Side-chain changes in a nanobody designed against a prolyl 4-hydroxylase domain protein

The target is a prolyl 4-hydroxylase alpha subunit domain-containing protein from leotiomyceta.

Target sequence: MFGYHRPASTDLHVQIFSQDPFIAYIDNFVSHDEIDHLLKLSKGRYKTSMVYPGDKSHIDNSQRVSESAVLPRDETVIRIEERALAFQGWRGNSTYMQPMKTQRYGVNGFYNFHYDWDSLVEKGNRVTTYMVYLVADCTGGGTNFPRLPRPNDTRWCNIIFCDDDEYDGVTFKPRVGTAVFWENIHSNGSFHRGVRHASLPVKSGQKIGLNIWGWDKDWRPPMKLQD

Starting nanobody, numbered sequentially rather than by an antibody scheme: EVQLVESGGGLVQAGESLRLSCAASGSTSGIVNMGWYRQPPGKQREGVAAIFDNGVTLYAESVKGRFAISKANAKNTVYLQMNSLRPEDTAVYYCKVLKGRNAYWGQGTQVTVSS

Structure prediction before any mutation:
């Protein structure tokens, strides 16, 4: 009986796509066992996802169609949080991780173009983002960054859609266990407009992602954004 | 298992330089990045710099332009060159390695910068 073990594929594999803004594609960021746990932990916690225009949160189907589940910090969630903190080790004050969210997208689910940086927050902000793909049994559903230049060589085509005629910029392929990591700031600490992004519509199947947001400095959850 | 040993700390005057070293031993395959954290007196540990296996470096804003992280050709030793030191750089400096999905930490080395 042949084993189905894939040697050497269990380590993190990092491809640094961009240095400004800093963007990395991280294979094997979470294991199958961790994915199964996060999906089980999310069950029964999903609510219609909100948008955050200005100082309010609300449901707006013209901008976002998905469901979100806020995860409690159990042993598995803490382990993944510590892994993210270790990966982004140059950002020590980013030790304040927002409660993790899973996001579930069915057919026609999407999140329109936005920033994770919130210009109305006075102290601290989301300085790092992980978009981790837990389920990617879908067509469509890529993560698009319209302001990033599309590279003119094919070495990146294993992680981005190189023949995309529909969307400007760069679209990362969703792949189970993989994270797209980016900094929401320039190296000088200022807000990076190049990381405007969207979760593109799911054309068939479903996608479930995990968002990990790292906050700089004195993070306090907004009362309106507790979901 | 990876074990990390820092060295090179000490007492210096503001404006001077120090070079920290961190030697990694044990099972060193699968290293994703190596870096430095520091813990100033009475404050939480904060990140300083990281270097990825492909040589890409990242820095905290407070040290950018003054500190330089590098690694030896064998990729088992990481260095932090600290130039133009300031009293606010006073801290215990820790080496950190991310290997696979796990982080490993050194015991720390004291850096004290007098005015």
């Amino acid at each position: 009986m042949f084993g189905y073990h894939r040697p050497a594929s269990t380590d993190l594999h990092v491809q640094i796509f961009s240095q400004d803004p800093f963007i990395a594609y991280i294979d094997n960021f979470v294991s199958h066992d961790e994915i199964d746990h996060l999906l089980k932990l999310s069950k029964g916690r999903y609510k219609t996802s909100m948008v955050y225009p200005g100082d309010k949160s609300h449901i707006d189907n013209s901008q976002r169609v998905s469901e979100s589940a806020v995860l409690p910090r159990d042993e598995t969630v803490i382990r993944i949080e510590e892994r993210a903190l270790a990966f982004q080790g140059w950002r020590g004050n980013s030790t304040y991780m927002q409660p993790m969210k899973t996001q579930r997208y069915g057919v026609n689910g999407f999140y329109n173009f936005h920033y994770d940086w919130d210009s109305l927050v006075e102290k601290g902000n989301r300085v790092t983002t992980y978009m981790v793909y837990l389920v990617a049994d879908c067509t469509g559903g890529g993560t698009n960054f319209p302001r990033l230049p599309r590279p003119n060589d094919t070495r990146w085509c294993n992680i981005i859609f190189c023949d995309d005629d529909e969307y400007d910029g760069v679209t990362f392929k969703p792949r189970v266990g993989t994270a797209v990591f980016w900094e929401n700031i320039h190296s000088n600490g200022s807000f990076h407009r190049g990381v405007r992004h969207a979760s593109l519509p799911v054309k068939s199947g479903q996608k479930i992602g995990l968002n990990i947001w790292g906050w700089d400095k004195d993070w306090r959850p907004p009362m309106k954004l507790q979901d | 298992e990876v074990q990390l040993v820092e060295s090179g700390g000490g007492l210096v005057q503001a404006g001077e330089s120090l070079r920290l070293s961190c030697a990694a031993s044990g099972s060193t395959s699968g290293i994703v990045n190596m870096g430095w954290y520091r813990q100033p007196p009475g404050k939480q540990r904060e990140g300083v710099a990281a270097i990825f296996d492909n040589g890409v470096t990242l820095y905290a804003e407070s040290v950018k332009g003054r500190f330089a992280i590098s690694k030896a050709n064998a990729k088992n030793t990481v260095y932090l060159q600290m130039n133009s030191l300031r009293p606010e750089d006073t801290a215990v400096y820790y080496c950190k390695v991310l290997k696979g999905r796990n982080a490993y930490w050194g015991q720390g080395t004291q850096v004290t910068v007098s005015s």

Every structure and every effect on binding described here is a computational prediction, not a measurement.

The first variant, N54V in CDR2, ranks better than the starting nanobody. Asparagine and valine both only graze target I16, so the contacts do not explain the gain, although a nonpolar side chain may be more comfortable beside an isoleucine. This variant becomes the working design.

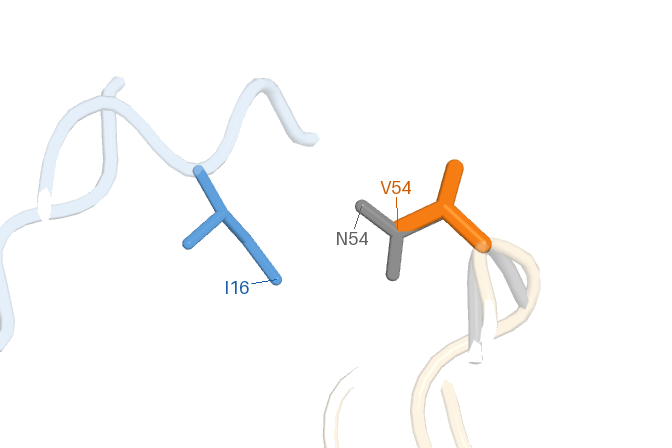
N54V beside target I16, with the old side chain in gray, the new one in orange and the target in blue. Each close-up shows one of several predicted models, with close polar atoms joined by dashes; the text counts only contacts that most of the models share.

With R101L in CDR3, the modelled interface deteriorates sharply. The arginine donates a hydrogen bond to the backbone of target N28 and lies against target S31 and R83, despite sharing the latter's positive charge. Leucine removes that repulsion but keeps only the R83 contact. Elsewhere, binder V32 and N33 lose their hold on target F87, and binder Y37 its hydrogen bond to the target L85 backbone. Arginine's reach and polar tip seem to outweigh the awkward charge, and R101 stays.

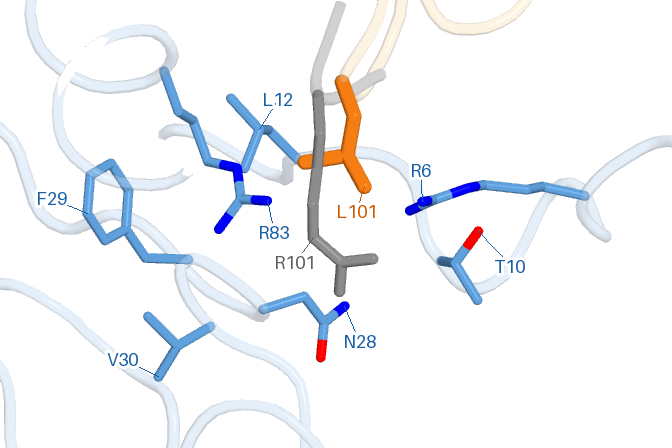
R101L among target residues including L12, N28 and R83.

V56D/K96F/A103V, spanning CDR2 and CDR3, scores below the working design. Aspartate 56 still meets target I16 and now hydrogen-bonds to target Q19, which the valine simply leaned on. Phenylalanine 96 rests against target A86 and G89 but cannot replace the lysine's hydrogen bond to the A86 backbone, while valine 103 makes fuller contact with A86. The lost bond or a charge beside I16 could be the cost, but the substitutions cannot be separated here. The variant is set aside.

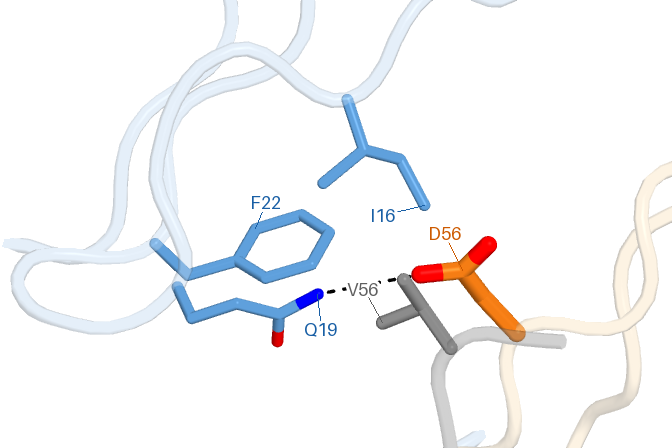
V56D with target I16, Q19 and F22.

L58I in CDR2 is predicted to diminish binding greatly. Both isomers sit against target F22 and W90. The differences appear in the framework, where binder G47 and A60 lose their main-chain hydrogen bonds to target R91 and W90, and binder Y37 switches its bond from the backbone of target L85 to that of G89. Branching closer to the main chain may shift how the nanobody sits, though the local contacts give no clear reason for so large a drop. Isoleucine is not adopted.

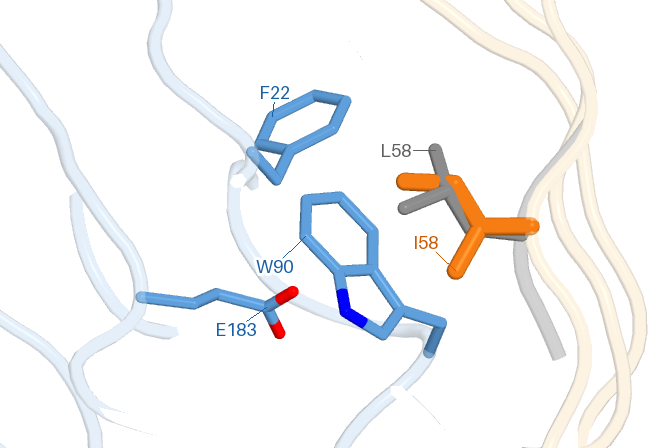
L58I with target F22, W90 and E183.

N33G in CDR1 ranks far worse than the working design and is dropped. The asparagine hydrogen-bonds to the backbone of target F87, whereas the glycine variant cannot be placed reliably on the target, leaving no new contacts to read. Removing the side chain plausibly opens a gap and loosens the loop.

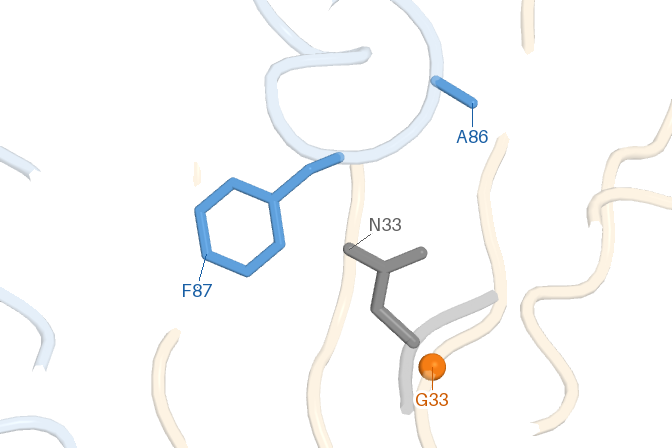
N33G laid onto the earlier design's pose, with target A86 and F87.

Back in CDR3, the R101G variant is expected to be a much weaker binder. Glycine gives up the bond to target N28 and the packing against S31 and R83, and merely brushes target A8, T10 and L12. The framework hydrogen bonds change just as they do with L58I. Taken with R101L, this suggests that relieving the like charge is worth little if the arginine's contacts go too, so R101 is retained.

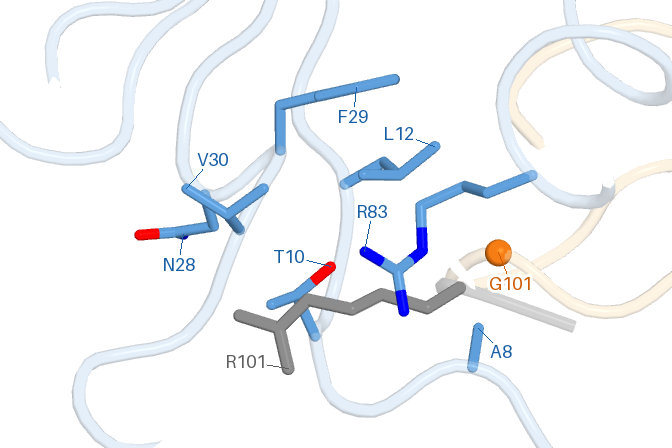
R101G among target residues including A8, T10, L12, N28 and R83.

L58R is predicted to boost binding. The arginine preserves leucine's packing against target F22 and W90 and reaches on to form a salt bridge with target E183. A long aliphatic stem with a charged tip suits an aromatic patch bordered by an acid, which is the likely source of the gain. Binder R45 also picks up a backbone hydrogen bond to target N93. The framework bonds lost with L58I are lost here as well, so their absence alone cannot account for that earlier result. R58 joins V54 in the working design.

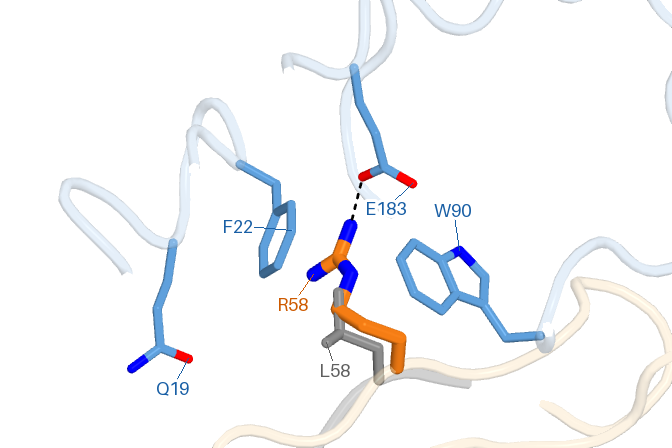
L58R with target Q19, F22, W90 and E183.

V56S/R58L/R101D scores far below this working design and is discarded. No dependable binding pose emerges, so only the old contacts are a guide. Serine offers less nonpolar surface to target I16, the return to leucine forfeits the salt bridge to target E183, and aspartate lacks the arginine's reach and its donor for target N28. An acid near target R83 might look attractive, but it does not rescue this combination, and the blame cannot be assigned to any one substitution.

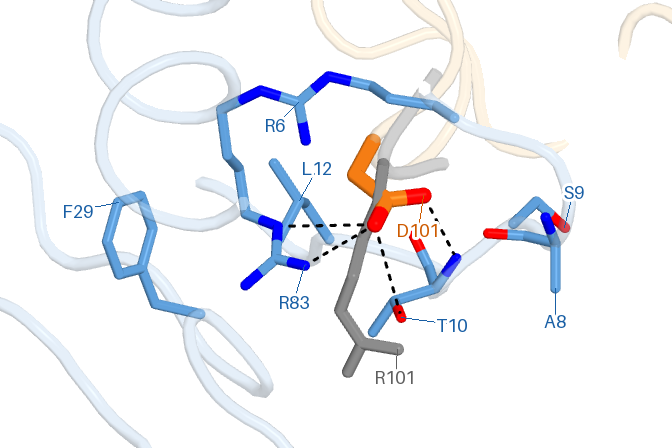
R101D among target residues including R6, T10, L12 and R83.

N33L leaves the ranking essentially unchanged. Leucine trades the hydrogen bond to the target F87 backbone for packing against the same residue. Meanwhile binder V32 moves from target F87 to V14, and the backbone of binder R101 gains a bond to target R83. Set beside N33G, this implies that having a side chain to engage F87 matters more than the particular bond. The working design keeps N33.

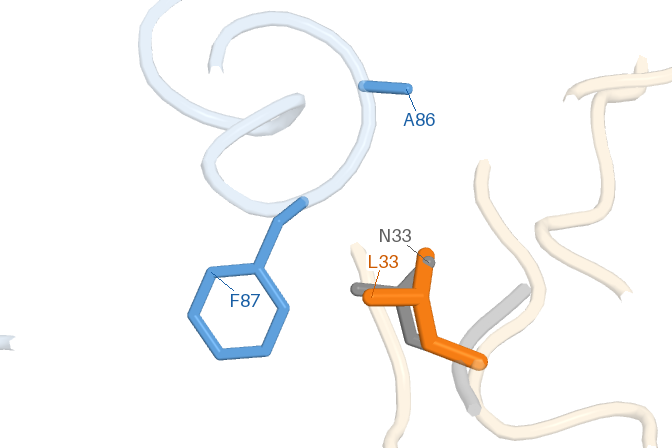
N33L with target A86 and F87.

The modelled interface deteriorates markedly with V56H. Histidine retains valine's contacts with target I16 and Q19 and adds target F22, while binder R45 loses its bond to target N93. The contacts hardly explain the size of the loss, but a bulkier, more polar ring may fit poorly where a compact hydrophobic group sits well. Valine remains.

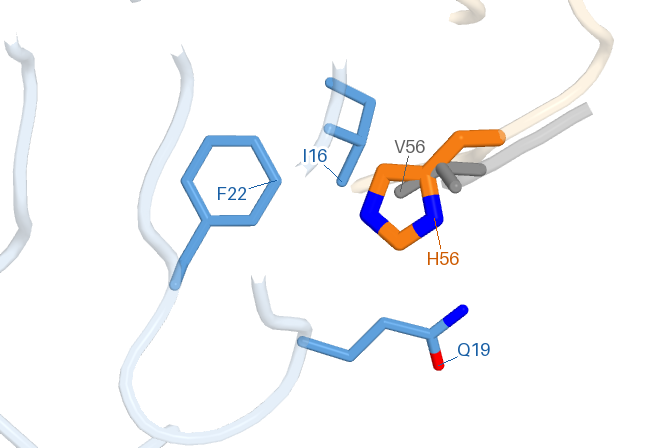
V56H with target I16, Q19 and F22.

R58W is predicted to diminish binding severely. Tryptophan might seem a natural partner for target F22 and W90, yet the variant has no trustworthy placement on the target. It cannot form the salt bridge to target E183, and its rigid ring may not fit a space that accepts leucine or arginine. R58 is kept.

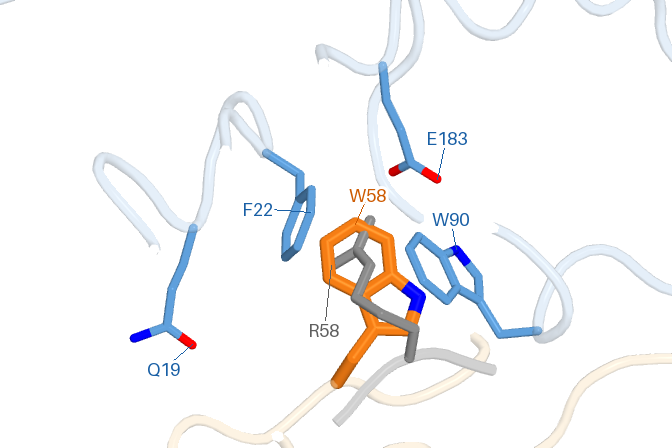
R58W with target Q19, F22, W90 and E183.

With T57A/G100N/A103V, the modelled interface improves. In CDR3, glycine 100 only skims target D11 and L12, whereas asparagine lies against D11 and hydrogen-bonds both to it and to the L12 backbone. Valine 103 settles onto target A86, which alanine scarcely reaches. Position 57 in CDR2 has no consistent target contact before or after. In the framework, Y37 and G47 recover their bonds to target L85 and R91, Q44 gains one to target S94, and R45 lets go of target N93. The new bonds from N100 are an appealing explanation, but no variant isolates them, and A103V also belongs to an earlier combination that ranks worse. All three substitutions enter the working design.

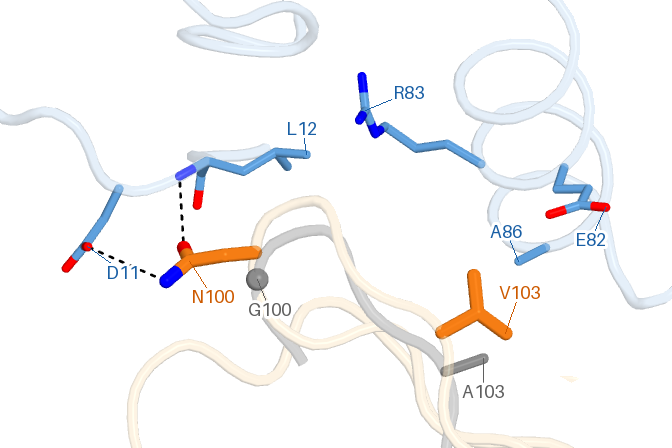
G100N and A103V with target D11, L12, E82, R83 and A86.

Y59V/K96H/V103Y scores about level with the working design. Tyrosine 103 keeps the contact with target A86 and extends along the helix to touch and hydrogen-bond with target E82. Histidine 96 stays against A86 but lacks the lysine's bond to its backbone, and either residue at position 59 makes only glancing contact with target W90. Binder Q44 also loses its bond to target S94. Gains and losses may simply cancel, and the variant is not carried forward.

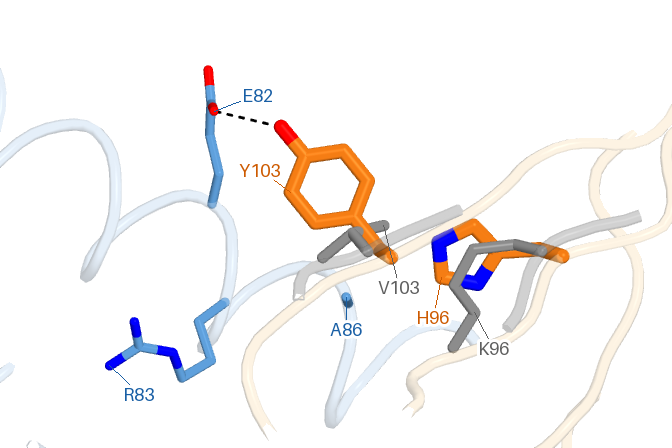
V103Y and K96H with target E82, R83 and A86.

F52R in CDR2 ranks much worse and is rejected. The phenylalanine nestles among target I16, F22, F87 and W90, and arginine keeps only F22. Binder Y37 and Q44 lose their contacts too, and new ones from binder N33, E46 and V54 evidently do not compensate. Unlike R58, this arginine forms no salt bridge, so it probably brings an unpaired charge into a hydrophobic patch.

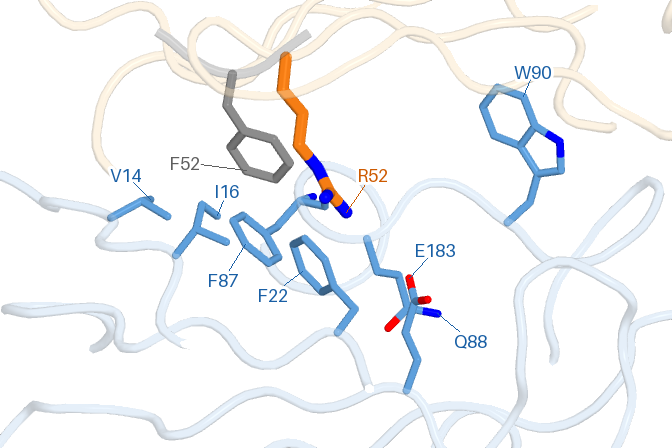
F52R among target residues including I16, F22, F87, W90 and E183.

The best design overall is N54V/T57A/L58R/G100N/A103V. It ranks far better than the starting nanobody, and its interface is predicted with confidence.

Final sequence: EVQLVESGGGLVQAGESLRLSCAASGSTSGIVNMGWYRQPPGKQREGVAAIFDVGVARYAESVKGRFAISKANAKNTVYLQMNSLRPEDTAVYYCKVLKNRNVYWGQGTQVTVSS

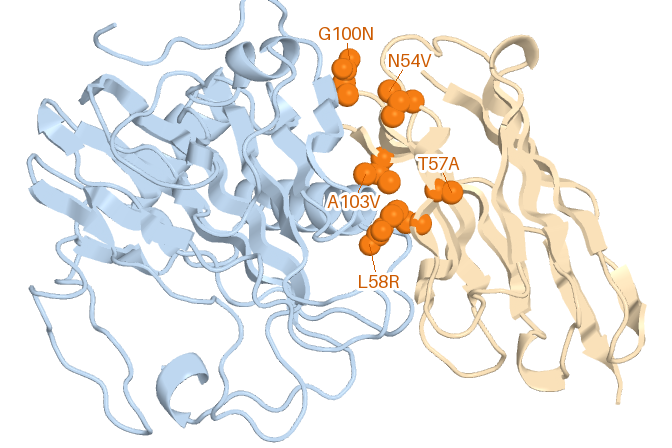
The final complex, with the target in pale blue, the nanobody in pale orange and the side chains that differ from the start as orange spheres.

The predictions favor a binder that covers the target's hydrophobic patch of I16, F22, F87 and W90 with an aromatic ring at binder position 52, flanked by compact nonpolar residues at 54 and 56. At 58 they favor arginine, which can lie on the aromatic rings and pair with target E183. Along the helix carrying target A86 and F87, they accept asparagine or leucine at binder position 33, and the best design contributes K96, L98 and V103, with framework hydrogen bonds securing the adjoining target loop. Arginine is preferred at binder position 101, where it reaches the target N28 backbone despite the nearby R83, and asparagine at 100 probably helps by engaging target D11 and L12.

They argue against glycine at binder position 33, arginine at 52, histidine at 56, isoleucine or tryptophan at 58, and shorter replacements for R101. On this surface, the modelled gains come from variants that preserve the existing side-chain packing, in some cases adding polar contacts around its edge.